Tuning a minibinder against a Companilactobacillus protein

The target is a cytoplasmic protein from Companilactobacillus, or possibly one domain of it.

Target sequence: MDNSQKITNEIIQVSGMGQDKQEAVADGLSKISKIVRKKNEITVQITPLSIEIDKAECKEYTERFLFIFLPRKRSIYNVSMSIKIEIKYMDLSEIDFTEKQIKDPNGVRLPGLNSLRSSKGS

Starting binder: SEELARTIYEVFKAAIDQMRREDPSFDRAPSLVERNGRLVIEFSSPGPIPENTDRLFDLARPGLLALN

Modelled complex:
């Protein structure tokens, strides 16, 4: 029985935000694993192949503190990226499991020892 | 956007350097390439893909802030 690992390449578009450029990029990249896991049954490995920046924005705003007259400028960075990845995953529907039954270690015997009595997949 | 592309490159390079300290056989390499007038970060490896490659994404988030 061959263990089926499948490989596919996908382009995933993610966006992230943060108070500096590095944080925005890290936020966007952190979403890749979640997106892949929703699409695949068991993800074995995700490998980046390329990263391309689609859009980058910086928005400024003013923040004030209690008791302080000097306003502070703050920045919010938004970045959108297209990331090409290689995904290795396992397709569980192609794996043929063999069922076995074991004895209860507390001395109570279970009916139906090891065998395919309950049949595979039916 | 060129500055941001170089920032991403540096982050992944630092993460790869950290992974090499843990596993000296790790040899992924990022590069900056120009495509259609835009910079793209590409990854290559001369050998099989290392088993911990997806850790790069986990390292990228804190590694962007921890370069020394």
């Amino acid at each position: 029985m061959d263990n089926s690992q499948k490989i596919t390449n996908e382009i995933i578009q993610v966006s992230g935000m943060g108070q500096d450029k590095q944080e925005a990029v890290a936020d966007g990249l952190s979403k890749i694993s979640k997106i892949v896991r929703k699409k695949n049954e068991i993800t074995v490995q995700i490998t980046p192949l390329s990263i391309e920046i689609d859009k980058a924005e910086c928005k400024e705003y003013t923040e004030r503190f209690l008791f302080i007259f000097l306003p502070r400028k703050r920045s919010i960075y938004n970045v959108s990226m297209s990331i090409k990845i290689e995904i290795k995953y396992m397709d569980l529907s192609e794996i043929d499991f063999t069922e076995k039954q074991i004895k209860d270690p507390n001395g109570v015997r279970l009916p139906g020892l090891n065998s395919l009595r309950s049949s595979k997949g039916s | 956007s060129e500055e941001l592309a170089r920032t991403i490159y540096e982050v992944f390079k630092a993460a790869i350097d950290q992974m090499r300290r843990e596993d000296p056989s790790f040899d992924r390499a990022p590069s900056l390439v120009e495509r259609n007038g835009r910079l793209v970060i590409e990854f290559s490896s001369p050998g099989p893909i290392p088993e911990n490659t997806d850790r790069l994404f986990d390292l990228a988030r804190p590694g962007l802030l921890a370069l020394n």

All structures and binding changes here were predicted by computer, not measured.

The first mutant was I41V/F43V, in the binder's second strand. I41 lay against the target's I51 and F43 against its P48, L49 and I51, and both made backbone hydrogen bonds to that target strand. The prediction was far weaker binding than for the template, the best design so far and at this point the starting one. No reliable pose emerged. Valine suits strands, but two smaller side chains probably left this hydrophobic patch underfilled.

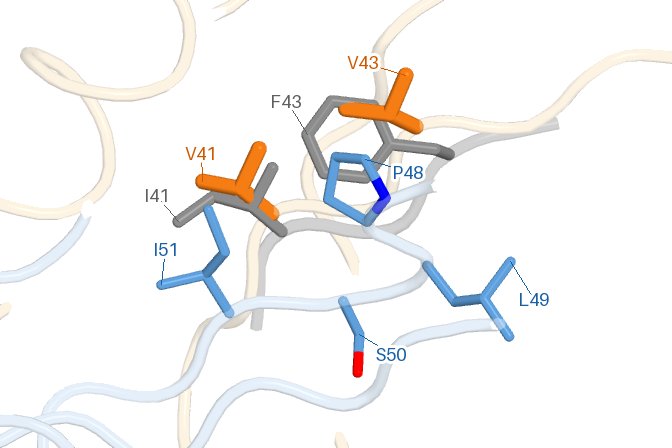
F43V and I41V by the target's P48, L49, S50 and I51, with old side chains gray, new ones orange and target residues blue. Throughout, dashed lines are the polar contacts of just the one model drawn; the discussion ignores those that don't recur across predictions.

P30A changed a first-strand proline that had no lasting contact with the target. Predicted binding was far stronger, and this mutant became the template. The alanine made no steady contact either, though the binder's F43, L65 and L67 now reached the target's S50, A26 and Q22, respectively. Proline lacks a backbone NH, so removing it may have let the strand settle.

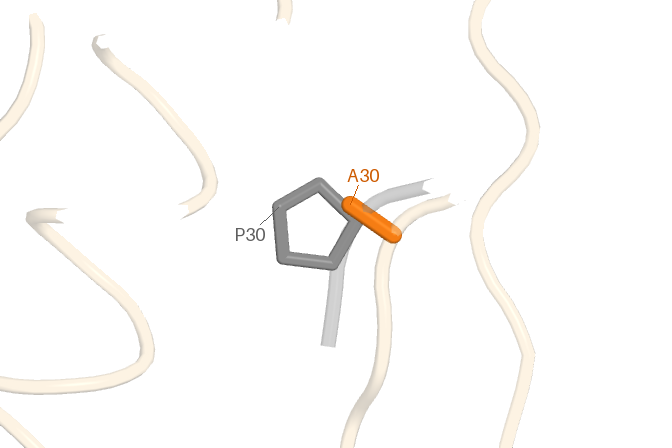
P30A, with no target residue close enough to draw.

I41F/E51T changed the isoleucine on the target's I51 and a loop glutamate that grazed its Q45. Modelled binding was much worse, with no dependable pose. A phenyl ring may have been too bulky between the paired strands, though the threonine could also have mattered.

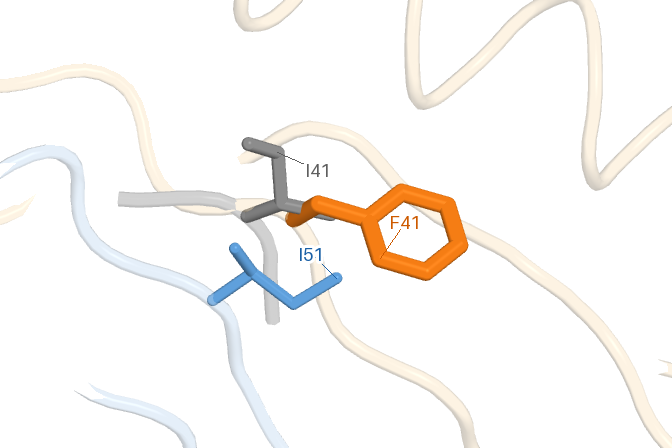
I41F beside the target's I51.

Next came R28N/D54E. The binder's R28 hydrogen-bonded to the backbone of target P48, and its D54, in the second helix, rested on target Q45 and I46. The pair hurt predicted binding. E54 formed a salt bridge with the target's R37, but N28 lost touch and the binder's F57 left target I46. The new charge pair apparently did not cover those losses.

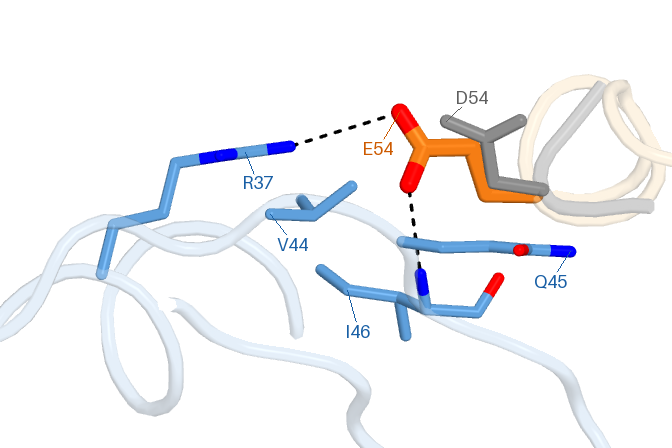
D54E with the target's R37, V44, Q45 and I46.

R28Y/T53Q swapped the same arginine and a second-helix threonine that hydrogen-bonded to the target's Q45 and T47. This mutant was expected to bind less tightly than the template. Y28 kept the bond to target P48 and leaned on T47, whereas Q53 only brushed the target. Losing the threonine's short-range hydrogen bonds was the likelier cost.

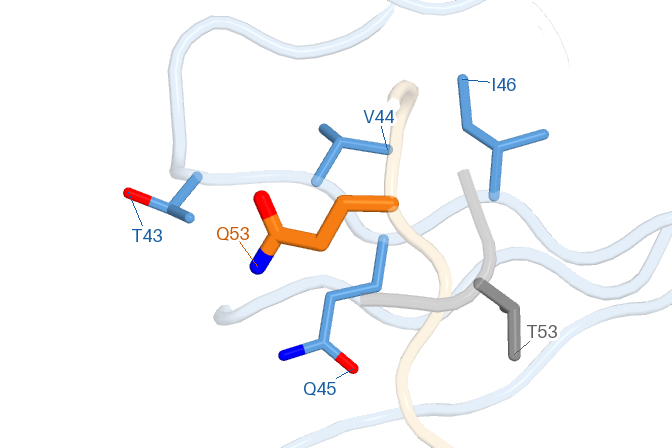
T53Q near the target's Q45 and I46, with the old binder laid onto the new pose.

In I49H/E51T, both swaps fell in a binder loop, where I49 sat on the target's T47 and E51 skimmed Q45. Computed binding strength was far lower. T51 made a backbone hydrogen bond to Q45, but H49 found no stable partner. Lost hydrophobic cover may have been responsible, although E51T had now appeared in two poor mutants and remained a suspect.

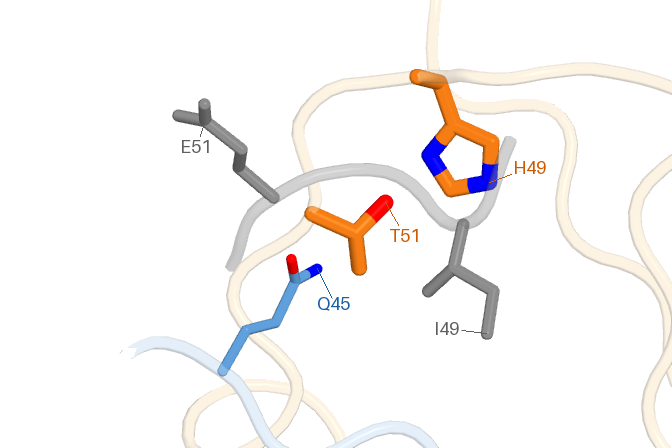
I49H and E51T near the target's Q45, with the old binder laid onto the new pose.

R28F/L65R replaced the arginine bonded to target P48 and a second-helix leucine lying on target E23 and A26. Predicted binding was better, and both swaps entered the template. F28 settled on the target's T47, while R65 hardly touched Q22. The binder's T53 gained a hydrogen bond to the backbone of target I46, and its L56 met P48. The ring may have snugged up this end of the interface, but neither swap was tested alone.

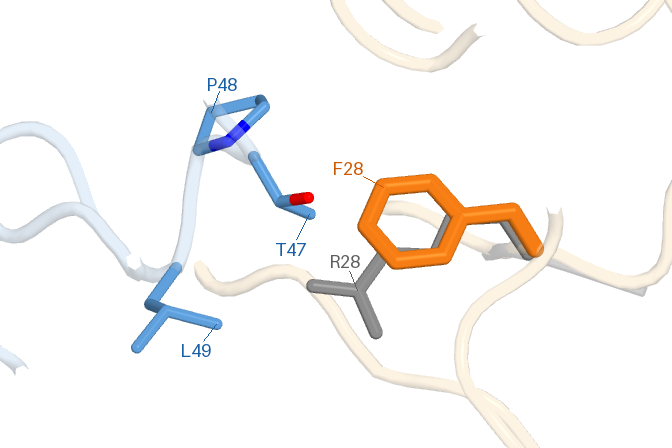
R28F with the target's T47, P48 and L49.

S1D/A29K altered the binder's first residue, which grazed target I53 and A56, and a strand alanine with no steady contact. The swaps left predicted binding about the same and were not kept. D1 stayed marginal and K29 stayed clear, so both charges probably faced water.

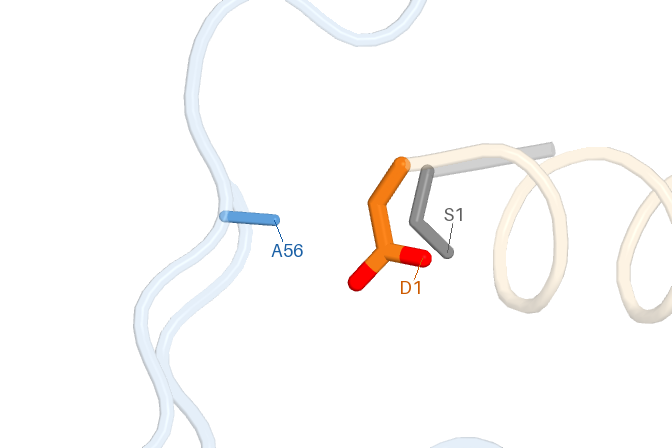
S1D near the target's A56.

R61A shortened a second-helix arginine that lay across the target's A26 and S30. On its own, it was predicted to bind about as tightly as the template, which stayed in place. A61 still met A26, and the binder's D54, R65 and N68 picked up target R37, A26 and D20, respectively. The long side chain seemed dispensable.

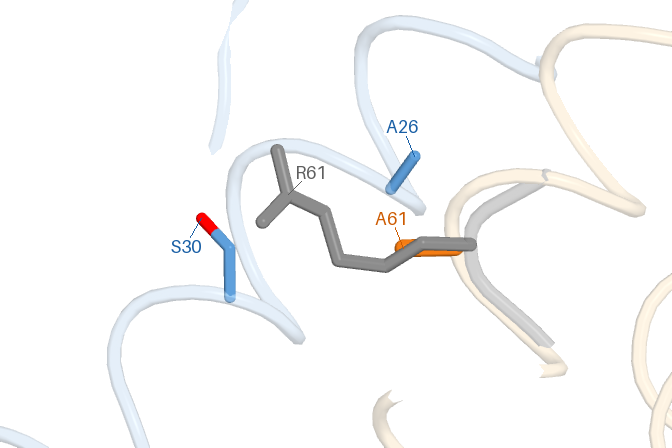
R61A opposite the target's A26 and S30.

L4R/A5L changed the first helix, where L4 nestled among the target's K21, V25, I53 and V79, and A5 just reached I53. Modelled binding strength fell sharply. L5 pressed on I53, but R4 lost the hydrophobic partners and put its positive charge near K21. Poorer burial and repulsion together offered the most plausible explanation.

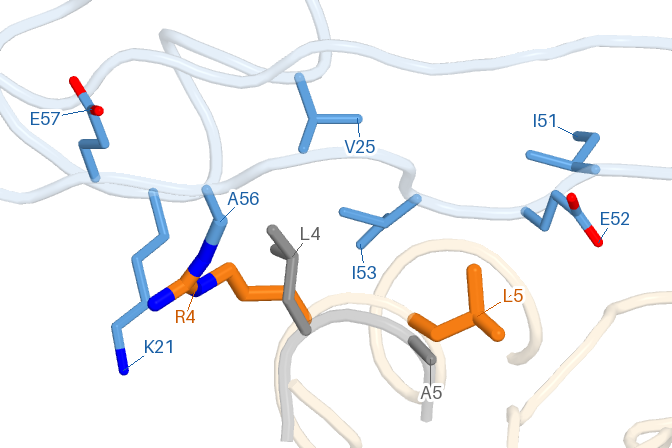
L4R and A5L near the target's K21, V25, I53 and A56.

R38K swapped a second-strand arginine that formed salt bridges with the target's E52 and D54 and a hydrogen bond to the backbone of its I53. Predicted binding was on par with the template, and the swap was set aside. Lysine held on only to E52, suggesting that the wider polar network added little.

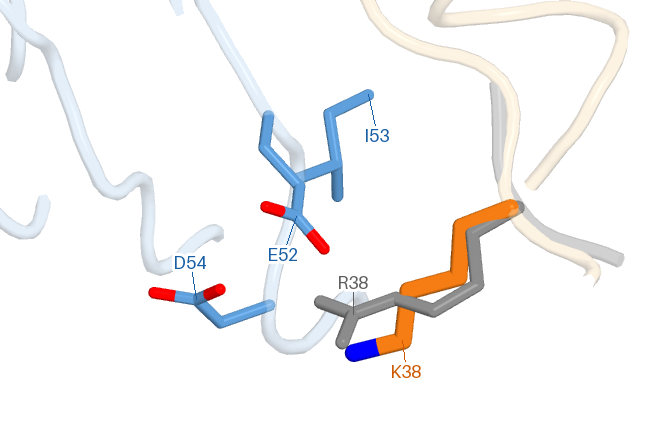
R38K with the target's E52, I53 and D54.

F43V/R61Q changed the phenylalanine spanning target P48 through I51 and the arginine over target A26 and S30. The pair badly hurt predicted binding. V43 kept the backbone bond to L49, but its side chain reached only P48, while Q61 still touched A26. Since position 61 had tolerated alanine, the shrunken side chain at 43 was the likelier cause.

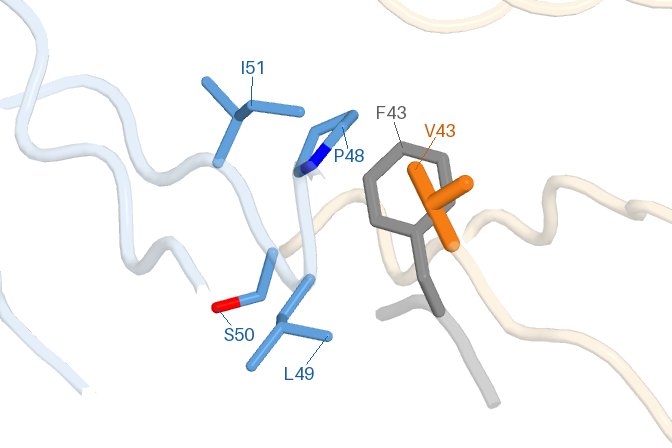
F43V beside the target's P48, L49, S50 and I51.

F28L/I41R replaced the ring on target T47 and the isoleucine on target I51. This mutant was expected to bind far less tightly, and it had no trustworthy pose. Forcing a charge against hydrophobic I51 was probably costly, though the leucine's share was unknown.

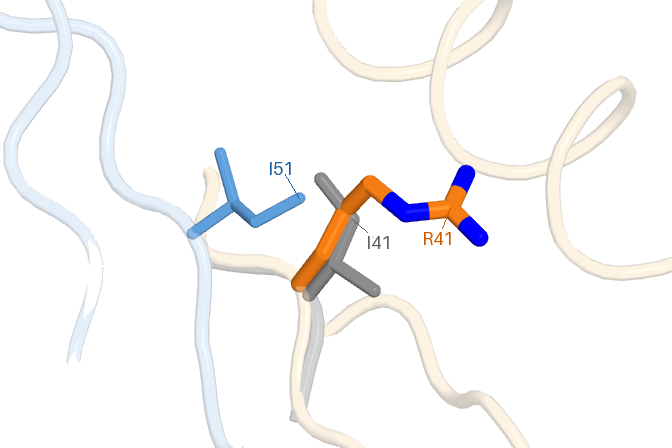
I41R beside the target's I51.

A5I/R61A paired a swap at the alanine that skimmed target I53 with another try at the arginine over target A26 and S30. Computed binding strength rose, making this the new template. I5 fitted against the target's I51 and I53, A61 stayed on A26, and the binder's R38 shed several contacts. R61A alone had been neutral, so the gain probably came from isoleucine filling space that alanine left empty.

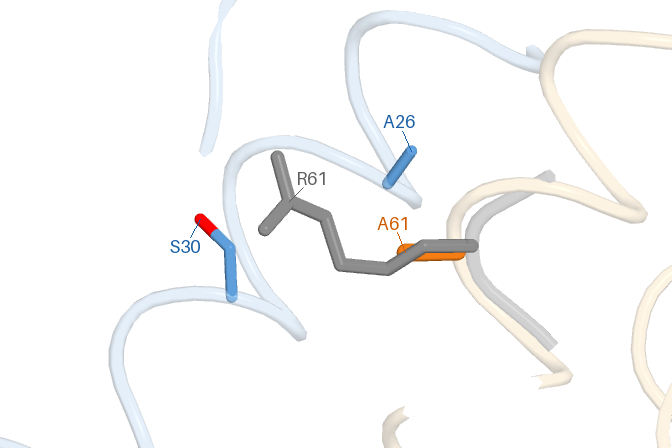
R61A facing the target's A26 and S30.

V40I/F43L altered the valine on target E52 and the phenylalanine along target P48 through I51. Modelled binding matched the template, so neither swap was kept. I40 stayed on E52, and L43 retained P48, L49 and I51 along with the backbone bond. Leucine apparently had the reach that valine lacked.

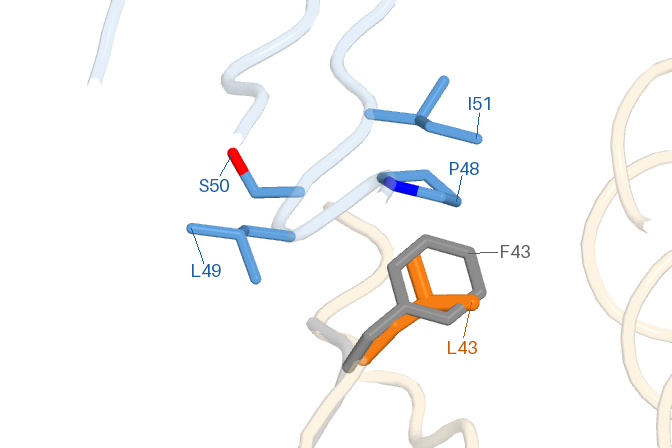
F43L along the target's P48, L49, S50 and I51.

F12L/A61S changed a first-helix ring lying on target L29 and I51, and the alanine on target A26. The swaps weakened predicted binding. L12 barely reached I51, and the binder's I41 also lost its side-chain contact there. S61 shifted to target L29 and S30. The smaller residue at 12 may have loosened the hydrophobic cluster, although serine is also a poorer helix former than alanine.

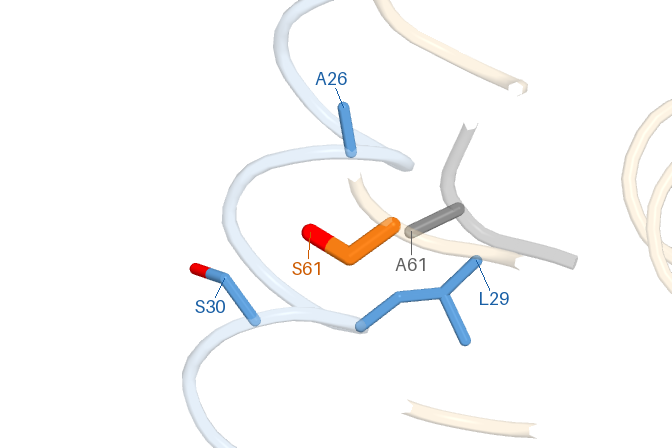
A61S with the target's A26, L29 and S30.

L4M/D54H swapped the leucine among target K21, V25, I53 and V79, and the aspartate on target Q45 and I46. Predicted affinity was about equal, and the template stood. M4 kept the leucine's partners and added target Y77, while H54 touched target N40 and retained a backbone bond to I46. Hydrophobic character at 4 and the backbone at 54 seemed to matter more than the exact residues.

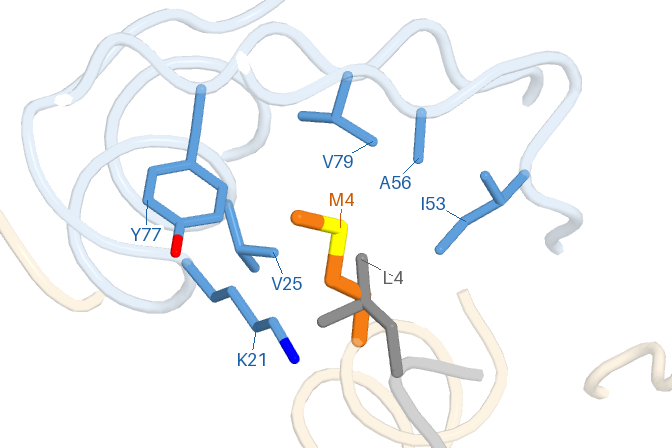
L4M among the target's K21, V25, I53, Y77 and V79.

F28M/I49Y replaced two loop residues resting on target T47. Computed binding strength seemed level with the template, which was retained. Both new side chains still covered T47, and Y49 extended to target L49 and E86. That extra reach brought no evident gain, perhaps because it lay at the exposed rim.

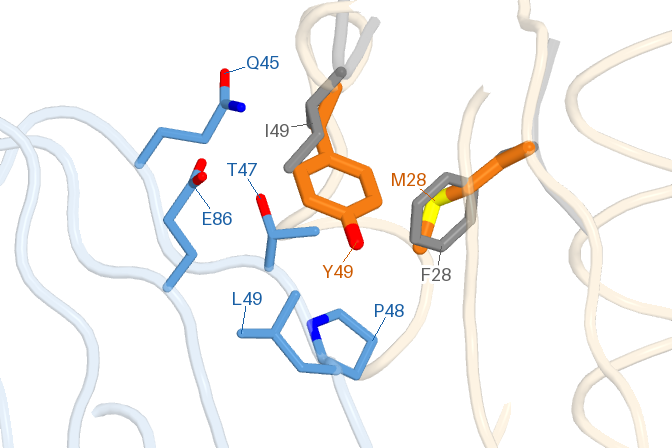
I49Y and F28M around the target's T47, L49 and E86.

F12Y/L56S changed the ring on target L29 and I51 and a second-helix leucine on target P48. Predicted binding was far worse. Y12 kept I51 but lost L29, S56 scarcely met P48, and the binder's T53 lost its bond to the backbone of target I46. Both swaps brought a hydroxyl to a hydrophobic contact, and either could have done the damage.

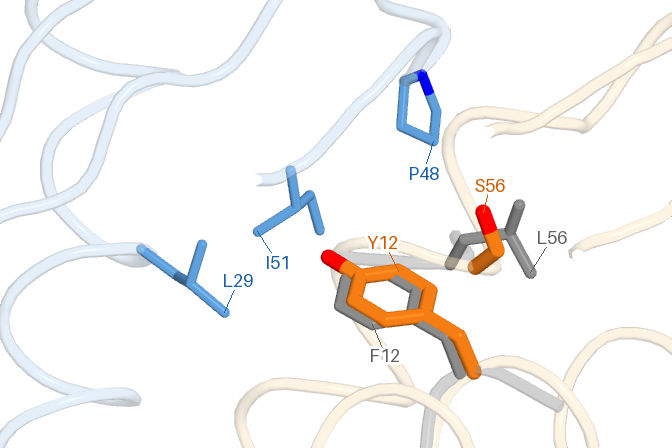
F12Y and L56S with the target's L29, P48 and I51.

The best design overall was the A5I/R61A mutant. It carried A5I/R28F/P30A/R61A/L65R relative to the start and was predicted to bind far more strongly, with a confidently modelled interface.

Final binder: SEELIRTIYEVFKAAIDQMRREDPSFDFAASLVERNGRLVIEFSSPGPIPENTDRLFDLAAPGLRALN

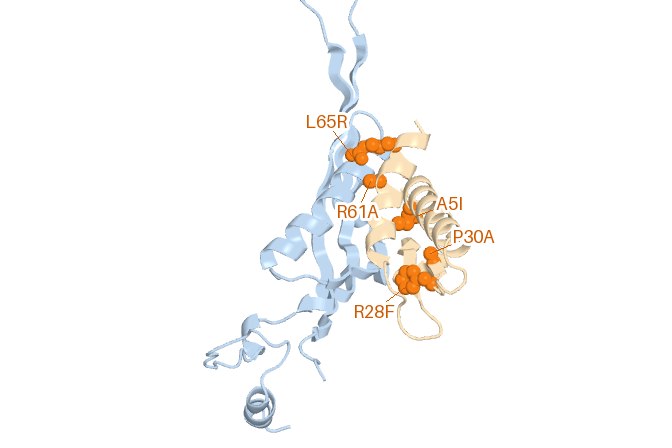
The final complex, with the target pale blue, the binder pale orange and the changed side chains as orange spheres.

For this target, the predictions favored a binder strand paired with the target's L49 and I51 and surrounded by hydrophobic side chains. At binder position 41 they favored isoleucine, as mutants carrying valine, phenylalanine or arginine all fared badly, though always alongside another swap. Position 43 appeared to need the reach of phenylalanine or leucine. On the first helix, they favored leucine or methionine at 4, isoleucine at 5 and phenylalanine at 12, which together with I8 covered the target's V25, L29, I51 and I53.

Around the target's Q45 through P48, the favored binder had phenylalanine or methionine at 28, isoleucine or tyrosine at 49, a hydrogen-bonding threonine at 53 and leucine at 56. Its F57 and L64, never varied, covered target I32 and V25, and alanine sufficed at 61. The predictions argued against proline at binder position 30, a positive charge near the target's K21, and smaller or more polar side chains in the hydrophobic center. They gave little reason to chase extra salt bridges at the rim.